The target is a bacterial two-component system response regulator.

Target sequence: MEDELTMPSEPRVRPLILLADDDVDIRTLVRLAIEGIDCDIIEASDGEIALEQILVEAPNLVVLDVMMPGLTGWEVCKYVKSKEGYKEIQILMLTAVGETVNQMTAPLYGADAYLDKPFDMDEIVQVIQGLLSKLKS

Starting minibinder sequence: SPRLSREEAREEIRGYREKLEKLSKRLKEPVKKKLKEAEKNGETPETIIKKLMKYAREQAKEKGEEENLELILLVVMPFVNIFLIELRKRRKNQ

Structure prediction before any mutation:
Amino acid sequence: MEDELTMPSEPRVRPLILLADDDVDIRTLVRLAIEGIDCDIIEASDGEIALEQILVEAPNLVVLDVMMPGLTGWEVCKYVKSKEGYKEIQILMLTAVGETVNQMTAPLYGADAYLDKPFDMDEIVQVIQGLLSKLKS
Amino acid sequence: SPRLSREEAREEIRGYREKLEKLSKRLKEPVKKKLKEAEKNGETPETIIKKLMKYAREQAKEKGEEENLELILLVVMPFVNIFLIELRKRRKNQ
């Protein structure tokens, strides 16, 4: 008998993380950084595909690059954070504008965290673990 | 919070993209012109952000689209942010 049949509205046992970046090297780096975390991973290389996967799969965390074909990460983030039922999804935005600029523009998009490129593996692990800990609260 | 079917998601995304595209077509060139002028004038990233946010508010008011201010900002500010990313890269190469 199935013991985990339906993808319900209930919280997942294992977090689902979407890696949304058109740069294969970045997705590989993030995958390596989080290999010690007990989670499931899906990927998108296009902002439109990323938003589709978010709306269909409702991942727990999205690592979201701003520079993607299709929809930008900013456009994806704003849509997700404005949509009823999706506001709890944690979004880490990967940007290259610098911390001051991120802070000035952060209220526009509603992301849960920003990380500037280039970043160390330790930096992104710490941020991701922090965001995932909010899911357990 | 019900998840969407794939067909439902694609329909919502298509509608969203169409709204963004319509605004982008109107706003893209004026915004790019302002950014080029700001670069020539040596304006700081902070000044550029404030300037373009003000422009977005003016566009919303002028067109009677105050309810769409957030969507207008969403269209304008990515151009600003992309420009600032490119500017930062150029300064690192110097």

All structures here are predicted, and every verdict on binding is computed from their interfaces rather than measured.

Problem: Arg6, in the binder's first helix, lies against target Glu52 and forms a salt bridge with it. Is the interaction likely to be reinforced by histidine in place of Arg6?

Solution: No, it is likely left as is, and the starting design remains the current lead. Histidine hydrogen-bonds to Glu52 and touches target Val56, which may make up for the salt bridge.

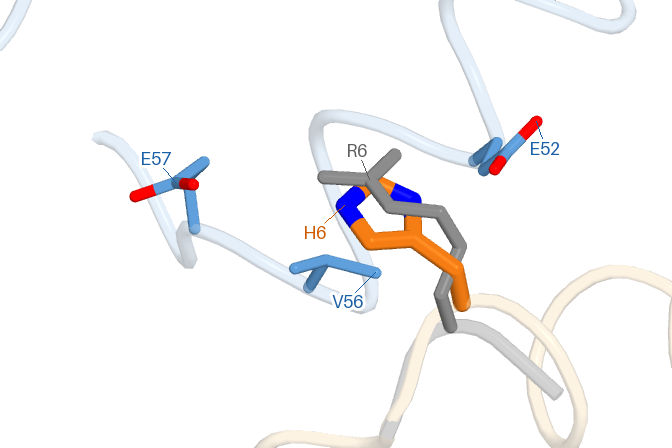
Histidine (orange) in place of Arg6 (gray), with target Glu52, Val56 and Glu57 in blue. The close-ups each come from a single predicted structure, whose polar contacts are dashed; the discussion ignores those that don't recur across predictions.

Problem: Ser1, at the binder's loop-like tip, only grazes target Ser9 and Gly85. Does aspartate in place of Ser1 compromise binding relative to the current lead?

Solution: No, it is predicted to match it. Aspartate finds no lasting partner, although binder Pro2 now meets target Gly85 and Tyr86. The tip probably contributes little.

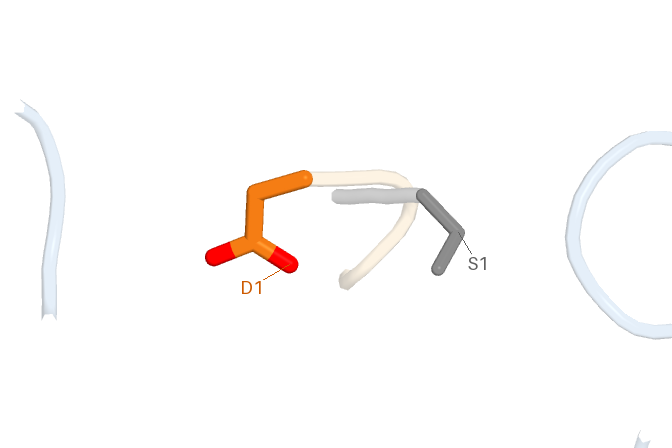
Aspartate in place of Ser1, the old binder overlaid on the new pose, with no target residue near enough to show.

Problem: Asn81, in the binder's third helix, rests on target Trp74 and hydrogen-bonds to target Tyr109. Does the candidate with leucine in place of Asn81 represent an improvement in binding?

Solution: Yes, a predicted improvement, and it becomes the current lead. Leucine gives up the hydrogen bond but fits against target Trp74, Val97 and Tyr109. This largely nonpolar patch probably suits a hydrocarbon side chain better than an amide, which is costly to pull out of water.

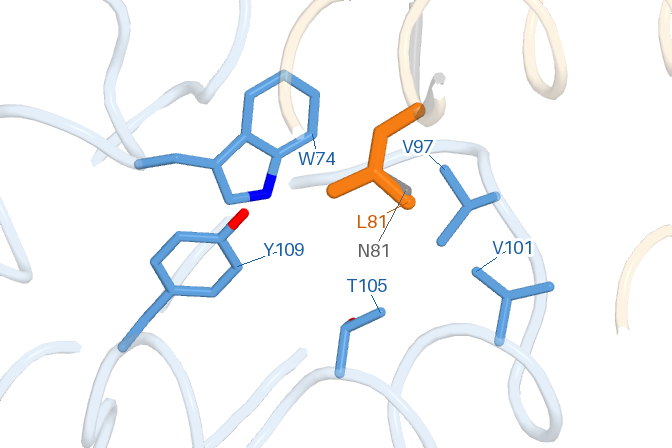
Leucine in place of Asn81, among target Trp74, Val97, Val101, Thr105 and Tyr109.

Problem: Arg17, in the binder's first helix, leans on target Glu48 and pairs with its charge. Suppose lysine were introduced in place of Arg17. What would happen to binding?

Solution: Probably little change at all, so the current lead stands. Lysine preserves the salt bridge and touches target Leu71, as befits another long, positive side chain.

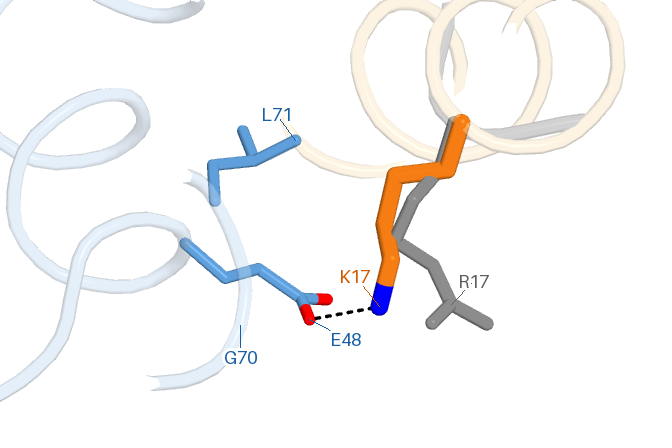
Lysine in place of Arg17, near target Glu48, Gly70 and Leu71.

Problem: In the current lead, binder Arg6 still forms its salt bridge with target Glu52. With lysine in place of Arg6, would the binder hold the target more firmly?

Solution: No, about as firmly as before in the prediction. Lysine only brushes target Glu52 and Val56, suggesting that this salt bridge is dispensable.

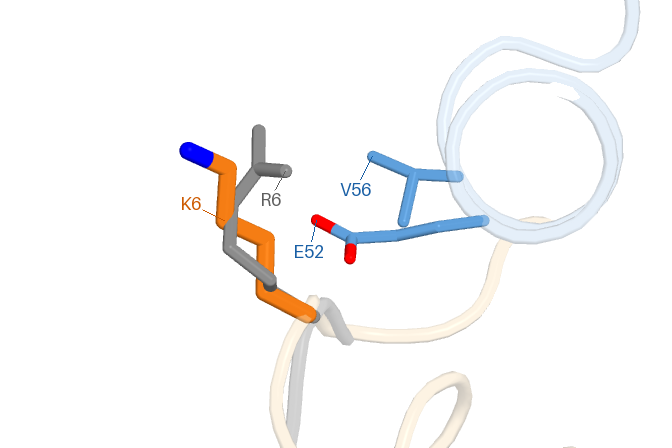
Lysine in place of Arg6, near target Glu52 and Val56.

Problem: Leu20, in the binder's first helix, sits against target Glu75. Is the interaction likely to be reinforced by glutamate in place of Leu20?

Solution: No, it is likely undermined, and the substitution is dropped. Glutamate brings a negative charge close to Glu75, and binder Tyr16 loses touch with target Leu51. Repulsion where there had been a snug contact is the probable cause.

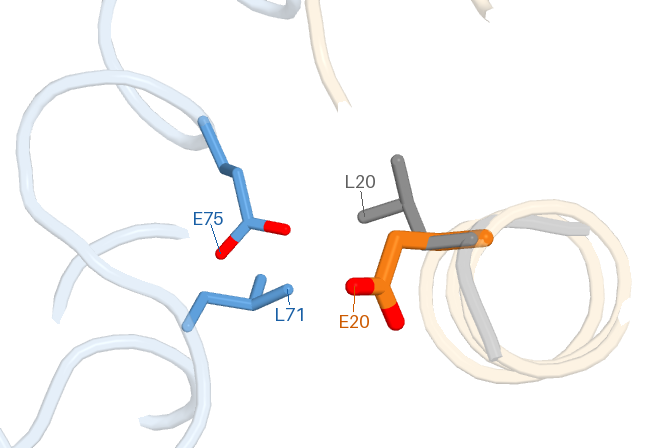
Glutamate in place of Leu20, beside target Leu71 and Glu75.

Problem: Ile85, in the binder's third helix, nestles against target Met67, Ala96 and Val97. Does methionine in place of Ile85 compromise binding?

Solution: No, it is expected to match the current lead, which stays. Methionine retains those partners and also reaches target Val66 and Trp74. Either nonpolar side chain seems to serve, and extra contacts need not bring a gain.

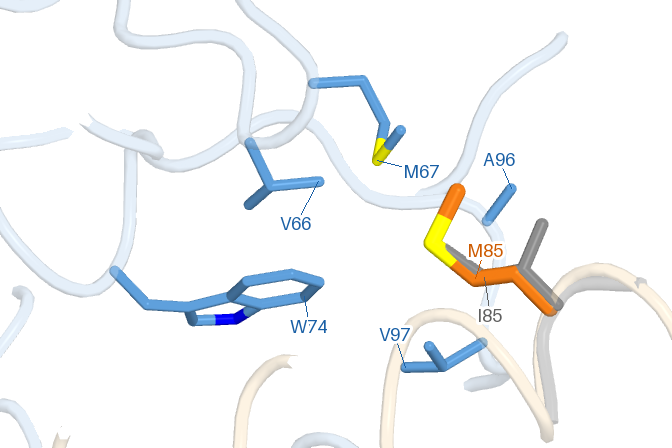
Methionine in place of Ile85, among target Val66, Met67, Trp74, Ala96 and Val97.

Problem: Glu46, in the binder's second helix, lies along target Thr100 and Met104. Does the candidate with asparagine in place of Glu46 represent an improvement in binding?

Solution: No, a predicted regression, so glutamate stays. Asparagine makes no stable contact, perhaps because it is too short. Binder Ile49, Leu74 and Met77 also lose target Thr105, Tyr109 and Leu108, respectively, while new contacts from binder Leu73 and Leu74 apparently fail to compensate.

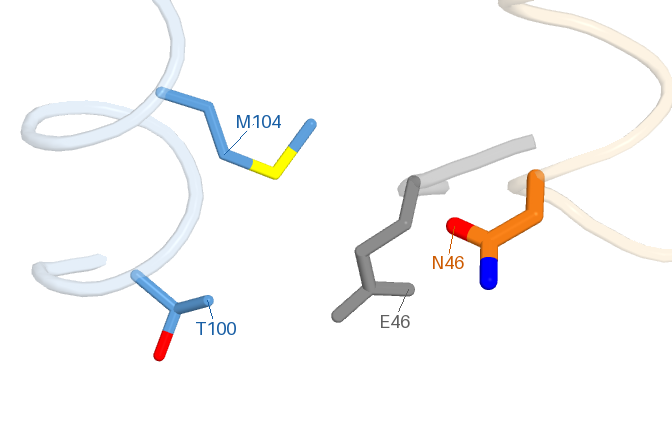
Asparagine in place of Glu46, near target Thr100 and Met104.

Problem: Arg10, in the binder's first helix, also rests on target Glu52 and forms a salt bridge with it. Suppose tryptophan were introduced in place of Arg10. What would happen to binding?

Solution: Probably very little, and arginine stays. The ring lies against target Glu48 and Glu52, while binder Ile13 parts from target Leu55. The ring's broad surface may offset what is lost.

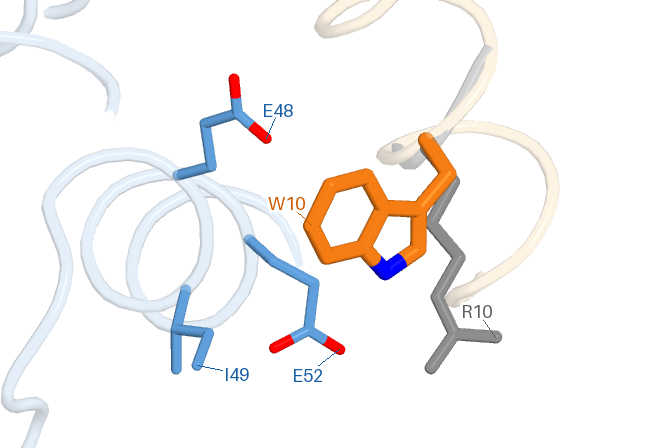
Tryptophan in place of Arg10, near target Glu48, Ile49 and Glu52.

Problem: Leu4, in the binder's opening loop, touches target Leu55, and their backbones share a hydrogen bond. With methionine in place of Leu4, would the binder hold on more firmly?

Solution: No, the modelled grip is about as firm as before, and leucine stays. Methionine still touches Leu55, but the backbone bond disappears, as does one from binder Pro2 to target Tyr86. Neither bond appears essential.

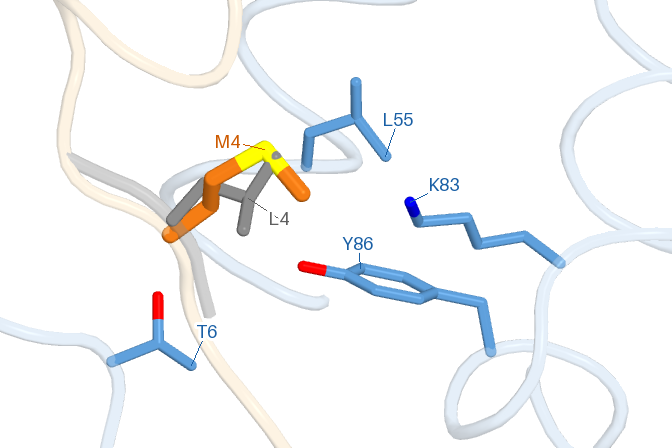
Methionine in place of Leu4, with target Thr6, Leu55, Lys83 and Tyr86.

Problem: Leu74, in the binder's third helix, contacts target Glu75, Lys78 and Tyr109. Is the interaction likely to be reinforced by valine in place of Leu74?

Solution: No, it is likely unchanged, and the current lead stands. The smaller valine keeps Glu75 and Lys78 but misses Tyr109, and neighbouring contacts show both gains and losses. Leucine's full reach seems unnecessary.

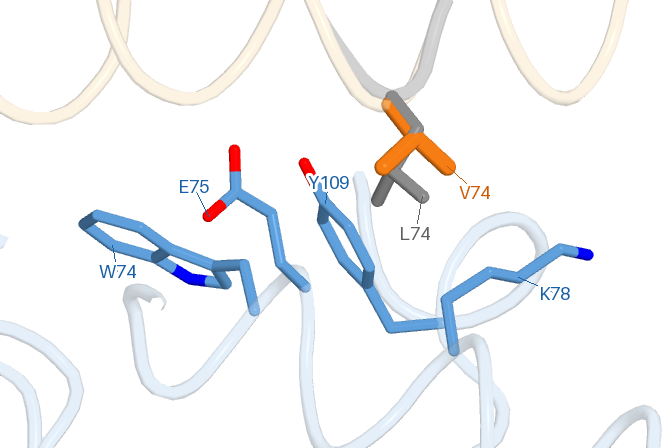
Valine in place of binder Leu74, near target Trp74, Glu75, Lys78 and Tyr109.

Problem: Binder Leu20 still rests on target Glu75. Does isoleucine in place of Leu20 compromise binding relative to the current lead?

Solution: No, the two are predicted to be on a par, and leucine stays. Isoleucine makes the same contact, suggesting that nonpolar character matters more here than exact shape.

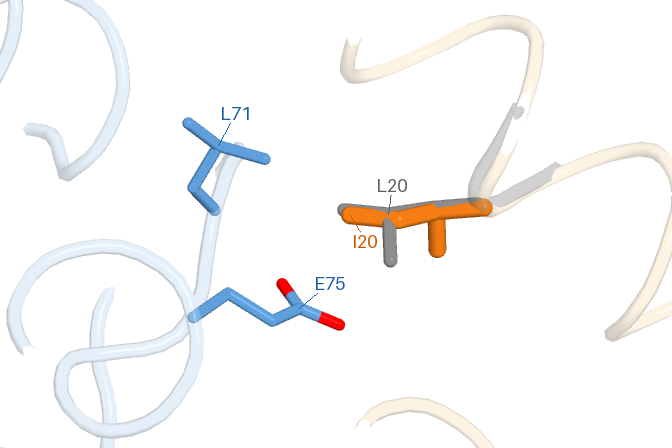
Isoleucine in place of Leu20, beside target Leu71 and Glu75.

Problem: Ile49, in the binder's second helix, fits against target Val101, Met104 and Thr105. Does the candidate with glutamine in place of Ile49 represent an improvement in binding?

Solution: No, it is a computed regression and is set aside. Glutamine keeps only Met104, and binder Glu46 comes away from target Thr100 and Met104. Although binder Glu70 and Leu73 gain contacts elsewhere, a polar amide probably suits this mostly nonpolar face poorly.

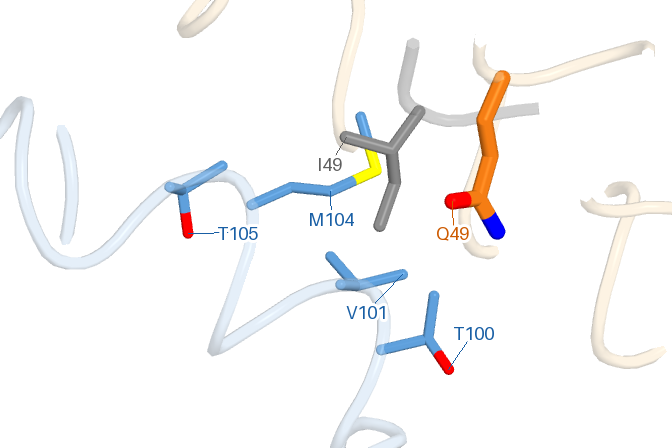
Glutamine in place of Ile49, facing target Thr100, Val101, Met104 and Thr105.

Problem: Binder Leu74 continues to touch target Glu75, Lys78 and Tyr109. Suppose glutamine were introduced in place of Leu74. What would happen to binding?

Solution: It would probably stay much the same, so leucine is retained. Glutamine touches only Lys78, while binder Ile85 gains target Trp74. With charged neighbours, this position plausibly accepts polar and nonpolar side chains alike.

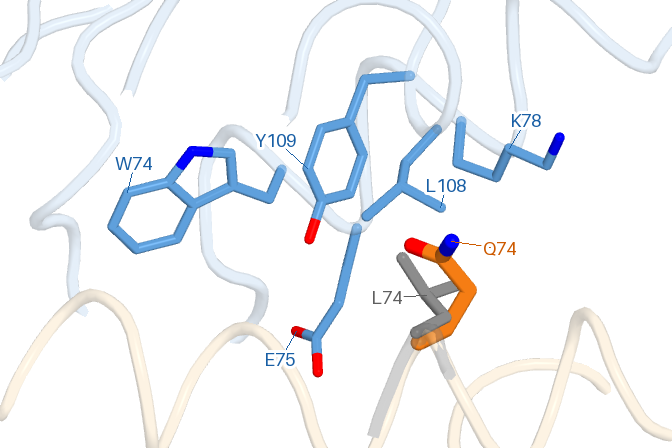
Glutamine in place of binder Leu74, near target Trp74, Glu75, Lys78, Leu108 and Tyr109.

Problem: Binder Arg6 remains paired with the negative charge of target Glu52. With glutamate in place of Arg6, would the binder hold the target more firmly?

Solution: No, it is expected to hold about as firmly, and arginine stays. Two negative charges now sit close together without evident cost. Together with histidine and lysine, this suggests a forgiving position, perhaps one where water screens the charges.

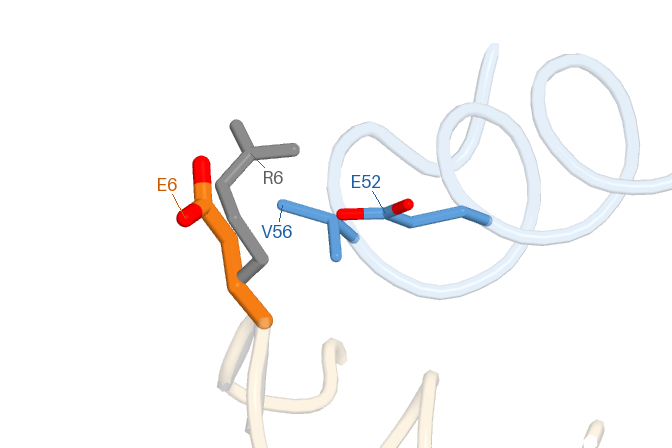
Glutamate in place of Arg6, near target Glu52 and Val56.

Problem: Binder Arg17 still lies against target Glu48 in a salt bridge. Is the interaction likely to be reinforced by tryptophan in place of Arg17?

Solution: No, it is likely left as is, and the current lead stands. Tryptophan hardly reaches Glu48, so the charge pair that lysine preserved seems optional too.

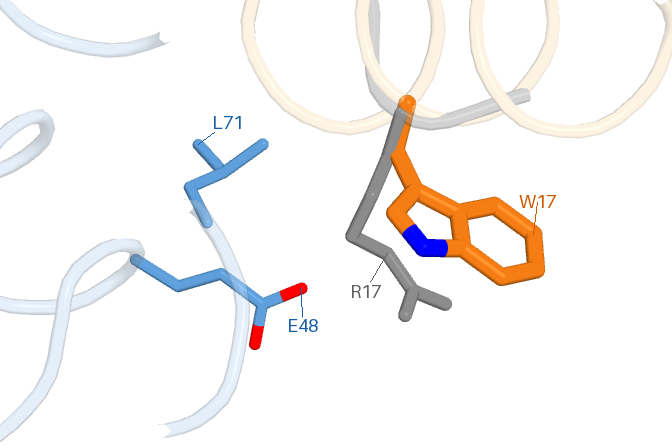
Tryptophan in place of Arg17, near target Glu48 and Leu71.

Problem: Binder Leu20 has target Glu75 as its partner. Does aspartate in place of Leu20 compromise binding relative to the current lead?

Solution: Yes, it is predicted to compromise it, so leucine stays. Like glutamate, aspartate sets a negative charge beside Glu75, and binder Tyr16 again loses target Leu51, though binder Leu73 gains target Leu108. Since isoleucine is tolerated, the shared charge is the likely problem.

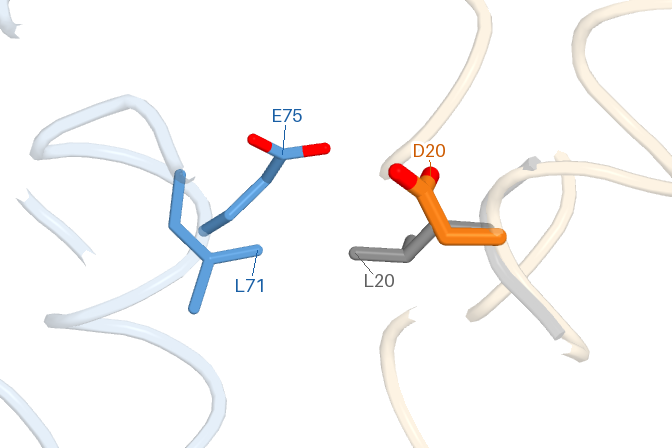
Aspartate in place of Leu20, beside target Leu71 and Glu75.

Problem: Pro78, within the binder's third helix, sits against target Trp74. Does the candidate with valine in place of Pro78 represent an improvement in binding?

Solution: Yes, a predicted improvement, and it becomes the current lead. Valine touches the same Trp74, while binder Glu70, Leu81 and Ile85 gain target Lys78, Thr105 and Trp74, respectively. Binder Tyr16, Leu74 and Leu81 lose target Leu51, Tyr109 and Val97. These trades do not clearly explain the result. Proline cannot donate a backbone hydrogen bond, so replacing it may let the helix settle better against the target.

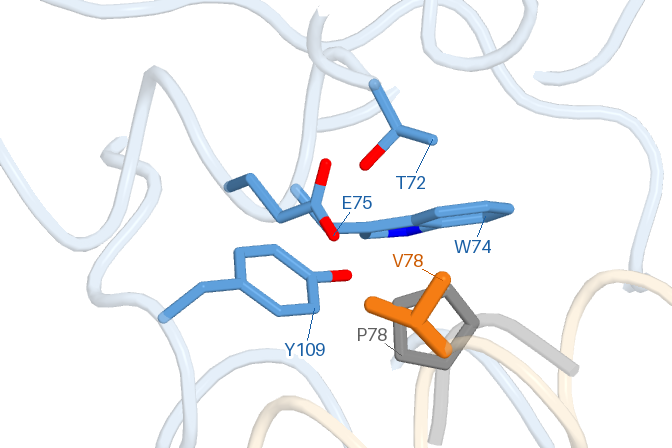
Valine in place of Pro78, near target Thr72, Trp74, Glu75 and Tyr109.

The best design overall carries leucine in place of Asn81 and valine in place of Pro78. It is predicted to bind far better than the starting design, with a confidently modelled interface.

Final sequence: SPRLSREEAREEIRGYREKLEKLSKRLKEPVKKKLKEAEKNGETPETIIKKLMKYAREQAKEKGEEENLELILLVVMVFVLIFLIELRKRRKNQ

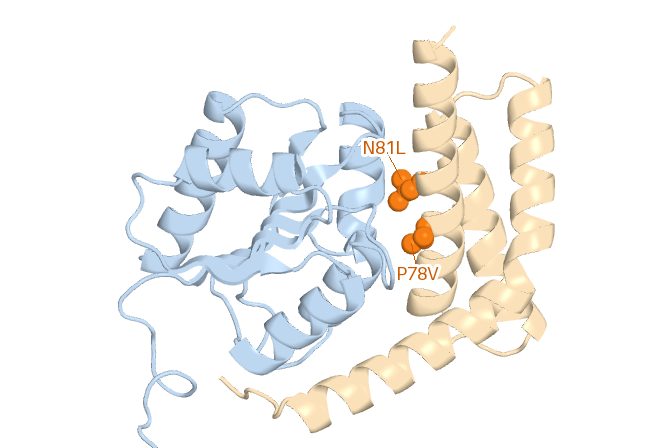
The final complex, with the target pale blue, the binder pale orange and the side chains changed from the start as orange spheres.

The predictions favor a nonpolar face on the binder's third helix, around target Trp74: valine at 78, leucine at 81, and isoleucine or methionine at 85. On the second helix, they favor the reach of Glu46 and the nonpolar bulk of Ile49 against target Thr100, Val101, Met104 and Thr105. Binder position 20, facing target Glu75, is best served by leucine or isoleucine.

Binder Ile13, Tyr16, Ile82 and Arg88 also line the modelled interface, but no substitution tests their importance. Binder positions 1, 4, 6, 10, 17 and 74 tolerate the changes tried, even when salt bridges vanish. What the predictions disfavor in the binder is a negative charge at 20, the shorter asparagine at 46, a polar amide at 49 or 81, and proline at 78.